Engineer: A phenylalanine near the target's N-terminus stands out at this site, an aromatic ring on a loop. The target is a MaoC family dehydratase from the Terrabacteria group, possibly just one domain, and the binder is a nanobody.

Target sequence: MGFELPGVKKQMVIQLMGSSAWGRTNPIHWDYETSVASGLPAPIATGQMSTAYLGEMLVQSFGEAVFKGSKMQCKYISPIFAGDTVTAKGVVRETTPVGGHIRFKVEMWVENQDGKLVTVGSAEITV

Starting nanobody: DVQLQASGGGSVQAGGSLRLSCVASQNIFRKSITGWYRQVPGSQRERVALIADDVVSYAGSVEGRFTISRDNAKNSIYLQMNNLKPEDSAVYYCRAFDYNNYWGQGTQVTVSS

A model of the two together, with the target as the first chain:
Amino acid sequence: MGFELPGVKKQMVIQLMGSSAWGRTNPIHWDYETSVASGLPAPIATGQMSTAYLGEMLVQSFGEAVFKGSKMQCKYISPIFAGDTVTAKGVVRETTPVGGHIRFKVEMWVENQDGKLVTVGSAEITV
Amino acid sequence: DVQLQASGGGSVQAGGSLRLSCVASQNIFRKSITGWYRQVPGSQRERVALIADDVVSYAGSVEGRFTISRDNAKNSIYLQMNNLKPEDSAVYYCRAFDYNNYWGQGTQVTVSS
């Protein structure tokens, strides 16, 4: 059964993209000139930002159970650029009884404003 | 646009029972993850009981005392609460989510010693 989760939508602005420790030390995350010289059309978000939005989506649905032994896997398949609008989405693909709890298996991804997949992943959460 | 209406709260003595009801304005409980949460002031909402498909889950503190049920014909879910304890006092919220996240307005349960 496929239960769709409420999504998380974010507008990517340069100020947010350079805010992590990794983003501030690598100018491809905040400097247009450096990014273009590296063959990119604009600064790109760190992978941590994409994973954080997926985590936010999971917490909105499953609460603190996400932090109690859940598993997440993500693959970054396309860059996220300054000016993009991204949406984290997920579908519960499996529900399994586990000793009075429900183990949810979630297929999840991040799309940009054009519907292009930029991050794909999966999670297991026991609630 | 879906509306959830929770009811059935009240005051009872420890050891007593209450039955909570949550009515949806549309038929959504069959095709969503649904259940009950509770919140004490100053704390986060915590899961009490969930239904997904035919699988149910309870918080350990209520297992064996509370029973969640669903009546799709009446667009309703219920929480039967037996052997209530003062620790069960909280505002109880029903919830349904699929593509969207819907919360009821809450109903107060107060259990006195």

Analyst: That is the target's Phe3, numbering each chain sequentially rather than by an antibody scheme. The nanobody's Ile33, in CDR1, rests against it and Phe104. CDR2 covers the target's Pro97, Ile102 and Phe104, while CDR3 reaches its N-terminal loop and the helix carrying Ser61. Every structure here, and every gain, loss or tie, is computed rather than measured.

Engineer: Each swap goes into the parent, the best design so far. Would ordering D53G give me a better binder?

Analyst: No, a worse one is predicted. Asp53 in CDR2 lies against the target's Met1 and Phe3, and with glycine the nanobody has no reliable placement. Lost contact or added flexibility could be responsible in this parent, which stays.

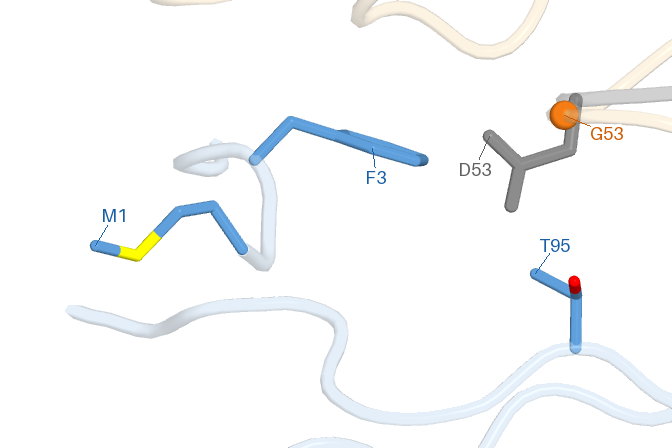
D53G near the target's Met1, Phe3 and Thr95, with the old side chain gray, the new one orange and target residues blue. These views use one predicted model apiece and draw its polar contacts as dashes; a bond that most other predictions lack is treated as absent in the text.

Engineer: Y99T: keep or toss, binding-wise?

Analyst: Keep; predicted binding improves. Tyr99 in CDR3 makes a backbone hydrogen bond with the target's Glu4. Threonine nestles against that glutamate, and the binder's Ile33 gains contact with the target's Phe62. The ring seems dispensable, and this becomes the parent.

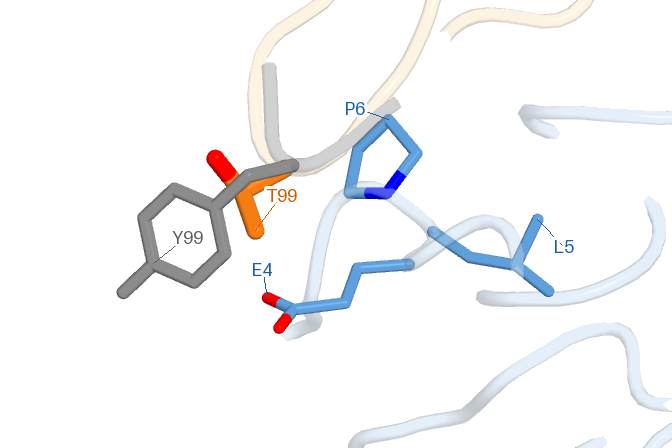
Y99T with the target's Glu4, Leu5 and Pro6.

Engineer: How does D98V compare with the parent in affinity?

Analyst: It is predicted to fall far short. Asp98 in CDR3 only grazes the target's Glu4, Leu5 and Pro6, yet valine leaves the docking uncertain. Perhaps a greasy, branched side chain disturbs the loop's shape.

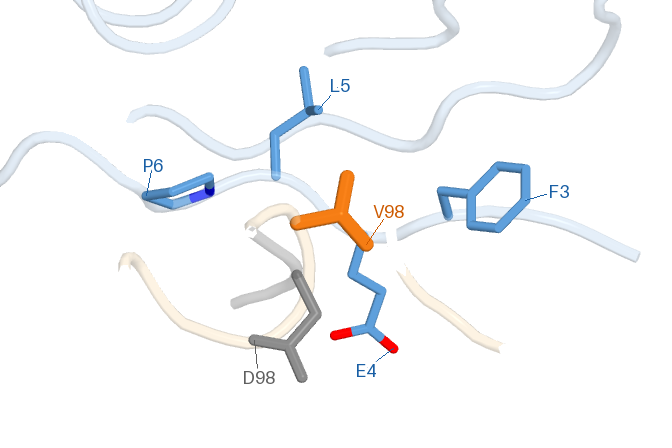
D98V laid onto the earlier design's pose, with the target's Phe3, Glu4, Leu5 and Pro6.

Engineer: Would V55L disrupt binding?

Analyst: No, it is expected to enhance it. Val55 in CDR2 touches the target's Pro97 and Ile102. Leucine retains both and extends to Thr95 and Thr96, plausibly covering more of that strand's nonpolar surface. It carries forward.

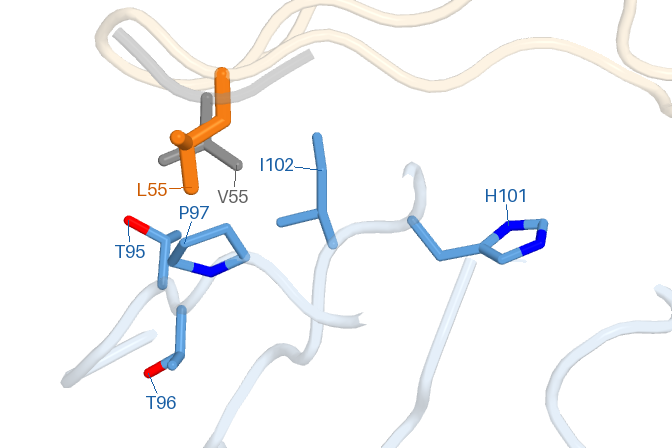
V55L with the target's Thr95, Thr96, Pro97, His101 and Ile102.

Engineer: Would ordering L50I with L55Y get me a better binder?

Analyst: No, a worse one, by prediction. In CDR2, Ile50 retains leucine's contacts with the target's Phe104 and Val127 and adds Ile102, while Tyr55 loses the target's Thr96. The ring may fit awkwardly, but neither swap can be blamed separately.

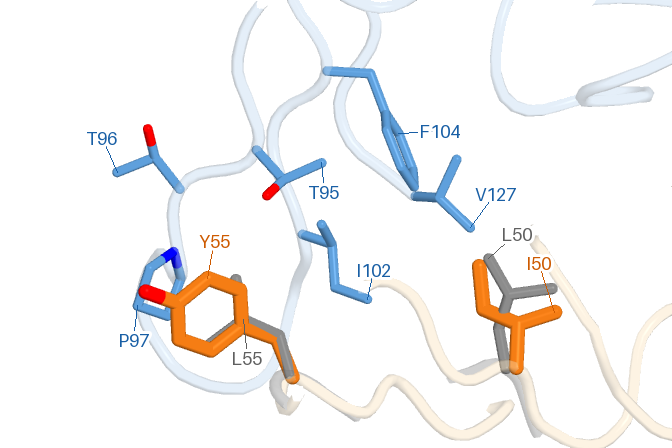
L55Y and L50I with the target's Thr95, Thr96, Pro97, Ile102, Phe104 and Val127.

Engineer: L55M plus F97Y: keep or toss?

Analyst: Toss; computed binding worsens. Met55 touches the same target residues as leucine. Tyr97 in CDR3 stays against the target's Leu5, Pro6 and Ser61 and adds a hydrogen bond to Ser61's backbone, but the binder's Arg95 stops leaning on that serine. This design cannot separate the two effects.

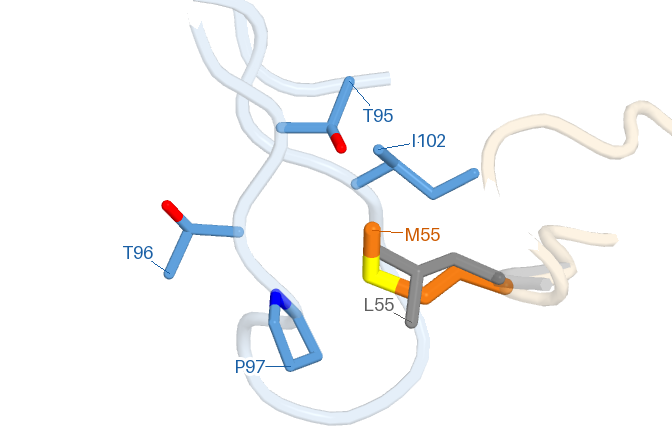
L55M with the target's Thr95, Thr96, Pro97 and Ile102.

Engineer: How does D53Q compare in affinity?

Analyst: It falls short of the parent in the predictions. Asp53 now touches the target's Phe3 and hydrogen-bonds to Thr95. Glutamine does both and reaches Met1, but the binder's Ile33 loses the target's Phe62. The longer side chain may nudge the nanobody out of its seat.

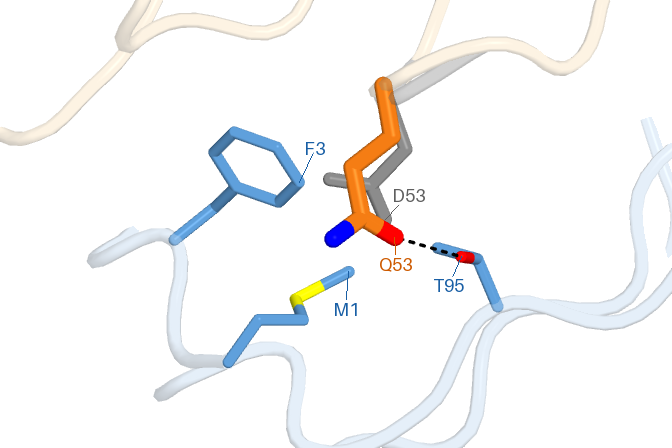
D53Q with the target's Met1, Phe3 and Thr95.

Engineer: Would D53V disrupt binding?

Analyst: Yes, severely, according to the prediction. No dependable binding arrangement emerges. Valine's side chain cannot make aspartate's hydrogen bond to the target's Thr95, and its branching may also strain this part of CDR2.

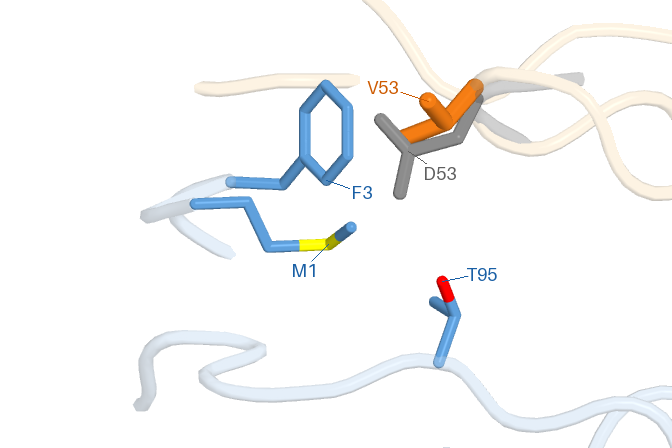
D53V with the target's Met1, Phe3 and Thr95.

Engineer: Would ordering T99R give me a better binder?

Analyst: No, a roughly equivalent one is expected. Like Thr99 in this parent, arginine lies against the target's Glu4 and bonds to it backbone to backbone. It adds a salt bridge there, while the binder's Ile33 loses the target's Phe62. That loss may offset the gain, or water may weaken the charge pair. Threonine stays.

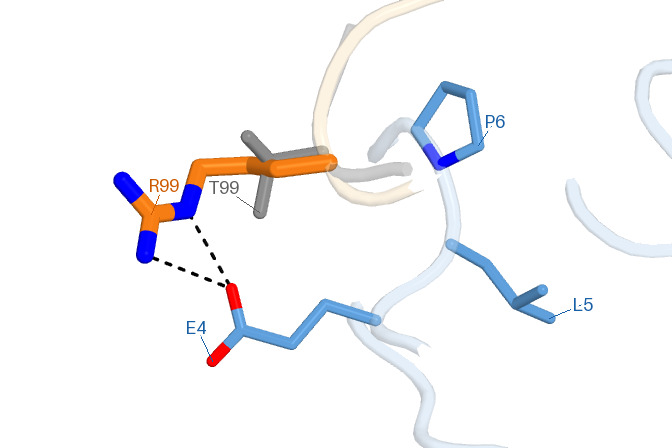
T99R with the target's Glu4, Leu5 and Pro6.

Engineer: F97Y alone: keep or toss?

Analyst: Either; predicted binding hardly moves, so phenylalanine stays. Tyrosine gives up the target's Leu5 and hydrogen-bonds to Ser61's backbone, while the binder's Arg95 loses both its bond and its packing with that serine. It looks like a trade, and suggests that the earlier pair suffers from Met55 or the combination.

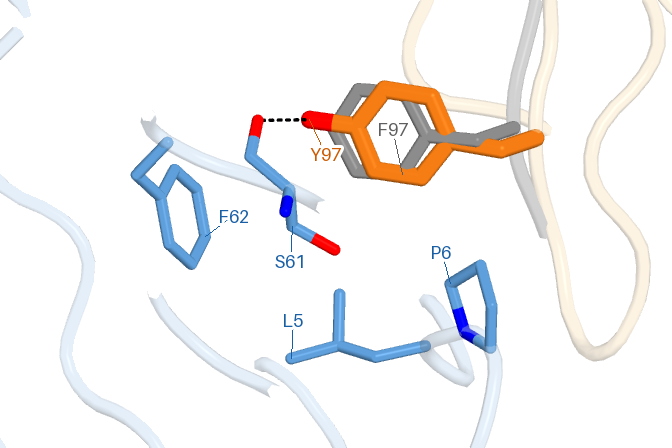
F97Y with the target's Leu5, Pro6, Ser61 and Phe62.

Engineer: How does D53G with D98N compare in affinity?

Analyst: It is predicted to outperform the parent, and replaces it. Gly53 gives up the hydrogen bond to the target's Thr95 and merely brushes Phe3. Asn98, like aspartate, skims the target's Glu4, Leu5 and Pro6. These contacts do not explain the gain, though shedding negative charge near Glu4 might help. D53G alone does worse in the starting design, but the parent differs too, so neither swap earns sole credit.

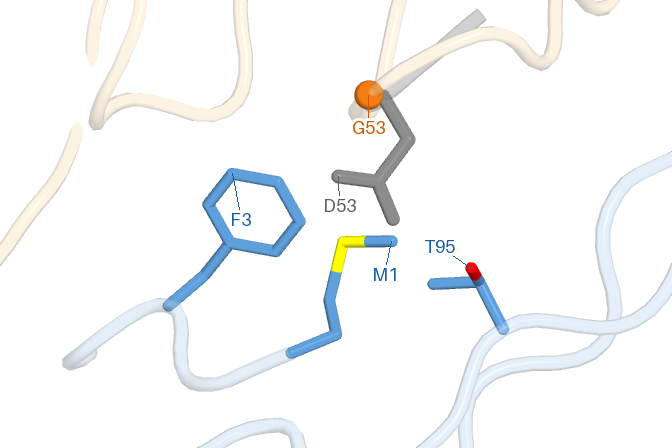
D53G with the target's Met1, Phe3 and Thr95.

Engineer: Would N98Y disrupt binding?

Analyst: Yes, a large loss is predicted. Asn98 has only slight contact with the target's N-terminal loop, yet with tyrosine the complex cannot be placed with confidence. Together with valine, this suggests that the binder's loop needs a small polar residue here.

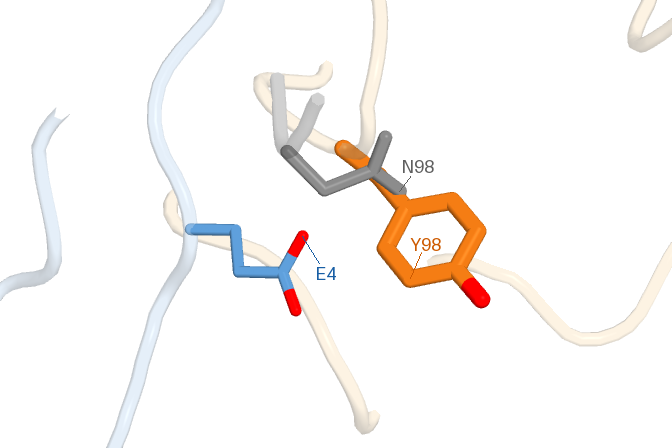
N98Y laid onto the earlier design's pose, with the target's Glu4.

Engineer: Would ordering T34S give me a better binder?

Analyst: Yes, a better one is predicted, and it becomes the parent. Neither threonine nor serine at this CDR1 position touches the target consistently, so contacts offer no explanation. Removing a methyl group might let neighbouring Ile33 settle differently.

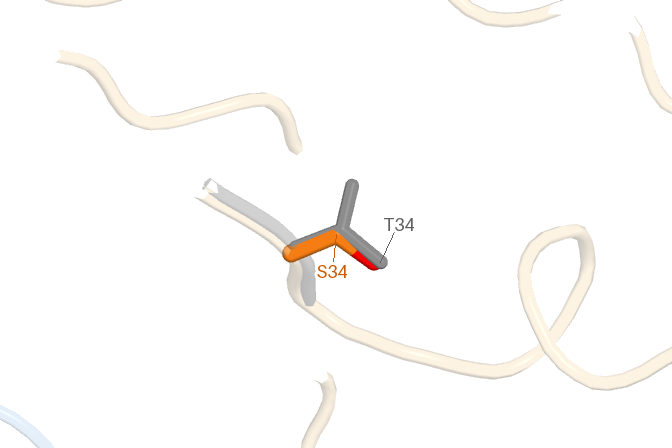
T34S, with no target residue close enough to be drawn.

Engineer: K31G with S57R: keep or toss?

Analyst: Toss; modelled binding worsens sharply, and the nanobody docks differently. Ser57 in CDR2 fits against the target's His101 and Ile102, hydrogen-bonding to His101 and Val127's backbone. Arg57 instead just skirts the target's Gln60 through Gly63. In CDR1, Lys31 grazes the target's Phe3, whereas Gly31 makes a backbone hydrogen bond to Thr95. Arginine may be too large for serine's niche, though the swaps are not separated.

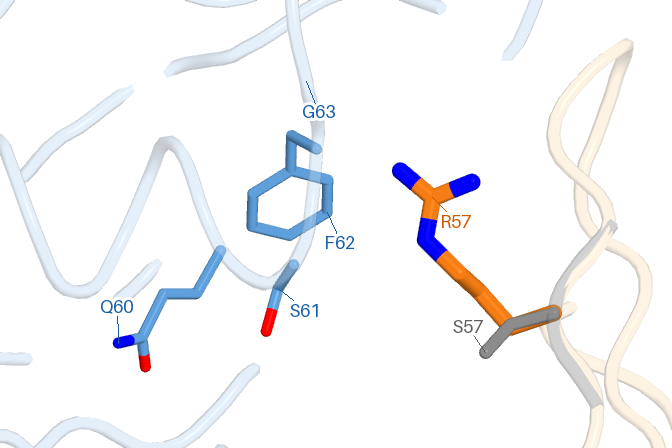
S57R with the old binder laid onto the new pose, near the target's Gln60, Ser61, Phe62 and Gly63.

Engineer: How does R30V with F97V compare in affinity?

Analyst: Far below the parent, in the predictions. Arg30 in CDR1 brushes the target's Phe3, and valine makes no lasting contact. Phe97 spans the target's Leu5, Pro6, Ser61 and Phe62, but Val97 reaches only Pro6. The binder's Leu50 and Ala52 also lose the target's Phe104 and Phe3, respectively, although Thr99 regains its backbone bond to Glu4. The missing ring is the likelier cause, but R30V may contribute.

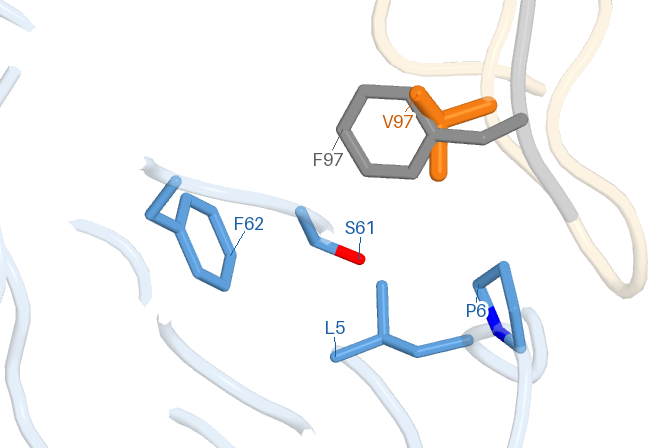
F97V with the target's Leu5, Pro6, Ser61 and Phe62.

Engineer: Would L55A with V56I disrupt binding?

Analyst: No, predicted binding looks about the same, so the parent stays. Ala55 retains only the target's Ile102, losing Thr95 through Pro97. Ile56 in CDR2 skims the target's Gly100 and Ile102, as valine does, plus His101. The binder's Tyr58 gains a backbone bond with the target's Gly100, while Ser57 loses its bond to His101. The new contacts may compensate for the missing leucine.

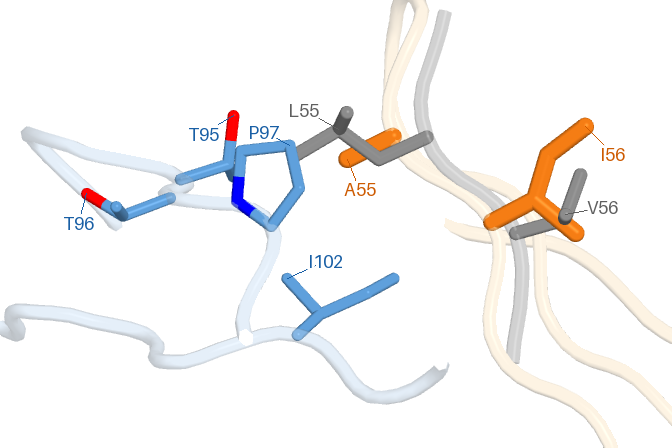
L55A and V56I with the target's Thr95, Thr96, Pro97 and Ile102.

Engineer: Which design is best overall?

Analyst: The one carrying T34S, D53G, V55L, D98N and Y99T. It is predicted to bind far better than the start, with a confidently modelled interface.

Final nanobody: DVQLQASGGGSVQAGGSLRLSCVASQNIFRKSISGWYRQVPGSQRERVALIAGDLVSYAGSVEGRFTISRDNAKNSIYLQMNNLKPEDSAVYYCRAFNTNNYWGQGTQVTVSS

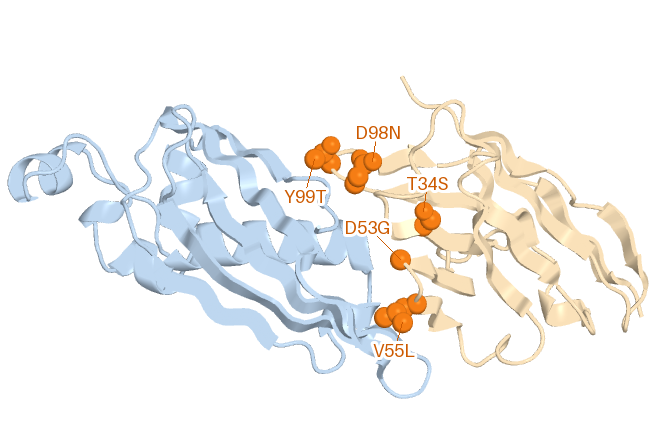
The final complex, with the target pale blue, the binder pale orange and side chains that differ from the start as orange spheres.

Engineer: So what does this target want from a binder?

Analyst: The predictions favor nonpolar cover for the target's Phe3, Phe62, Phe104 and Val127, supplied by the binder's Ile33, Leu50 and Ala52. They favor leucine at 55 against the target's Thr95 through Pro97 and Ile102, though alanine ties when paired with Ile56. An aromatic ring at 97 appears to suit the space between the target's Pro6 and Ser61.

On the polar side, the binder's Ser57 bonds to the target's His101 and Val127, and Arg95 and framework Arg47 bond to the backbone of its Gln60 through Phe62. The predictions prefer aspartate or asparagine at the binder's 98, threonine or arginine at 99, and serine at 34. Glycine at 53 is favored only in the design that also brings Asn98.

They disfavor valine or glutamine at 53 and valine or tyrosine at 98. Tyr55, Met55, Arg57 and Val97 are also suspect, though each appears only in a paired swap. An added salt bridge or hydrogen bond brings no predicted gain here when an existing contact is lost with it.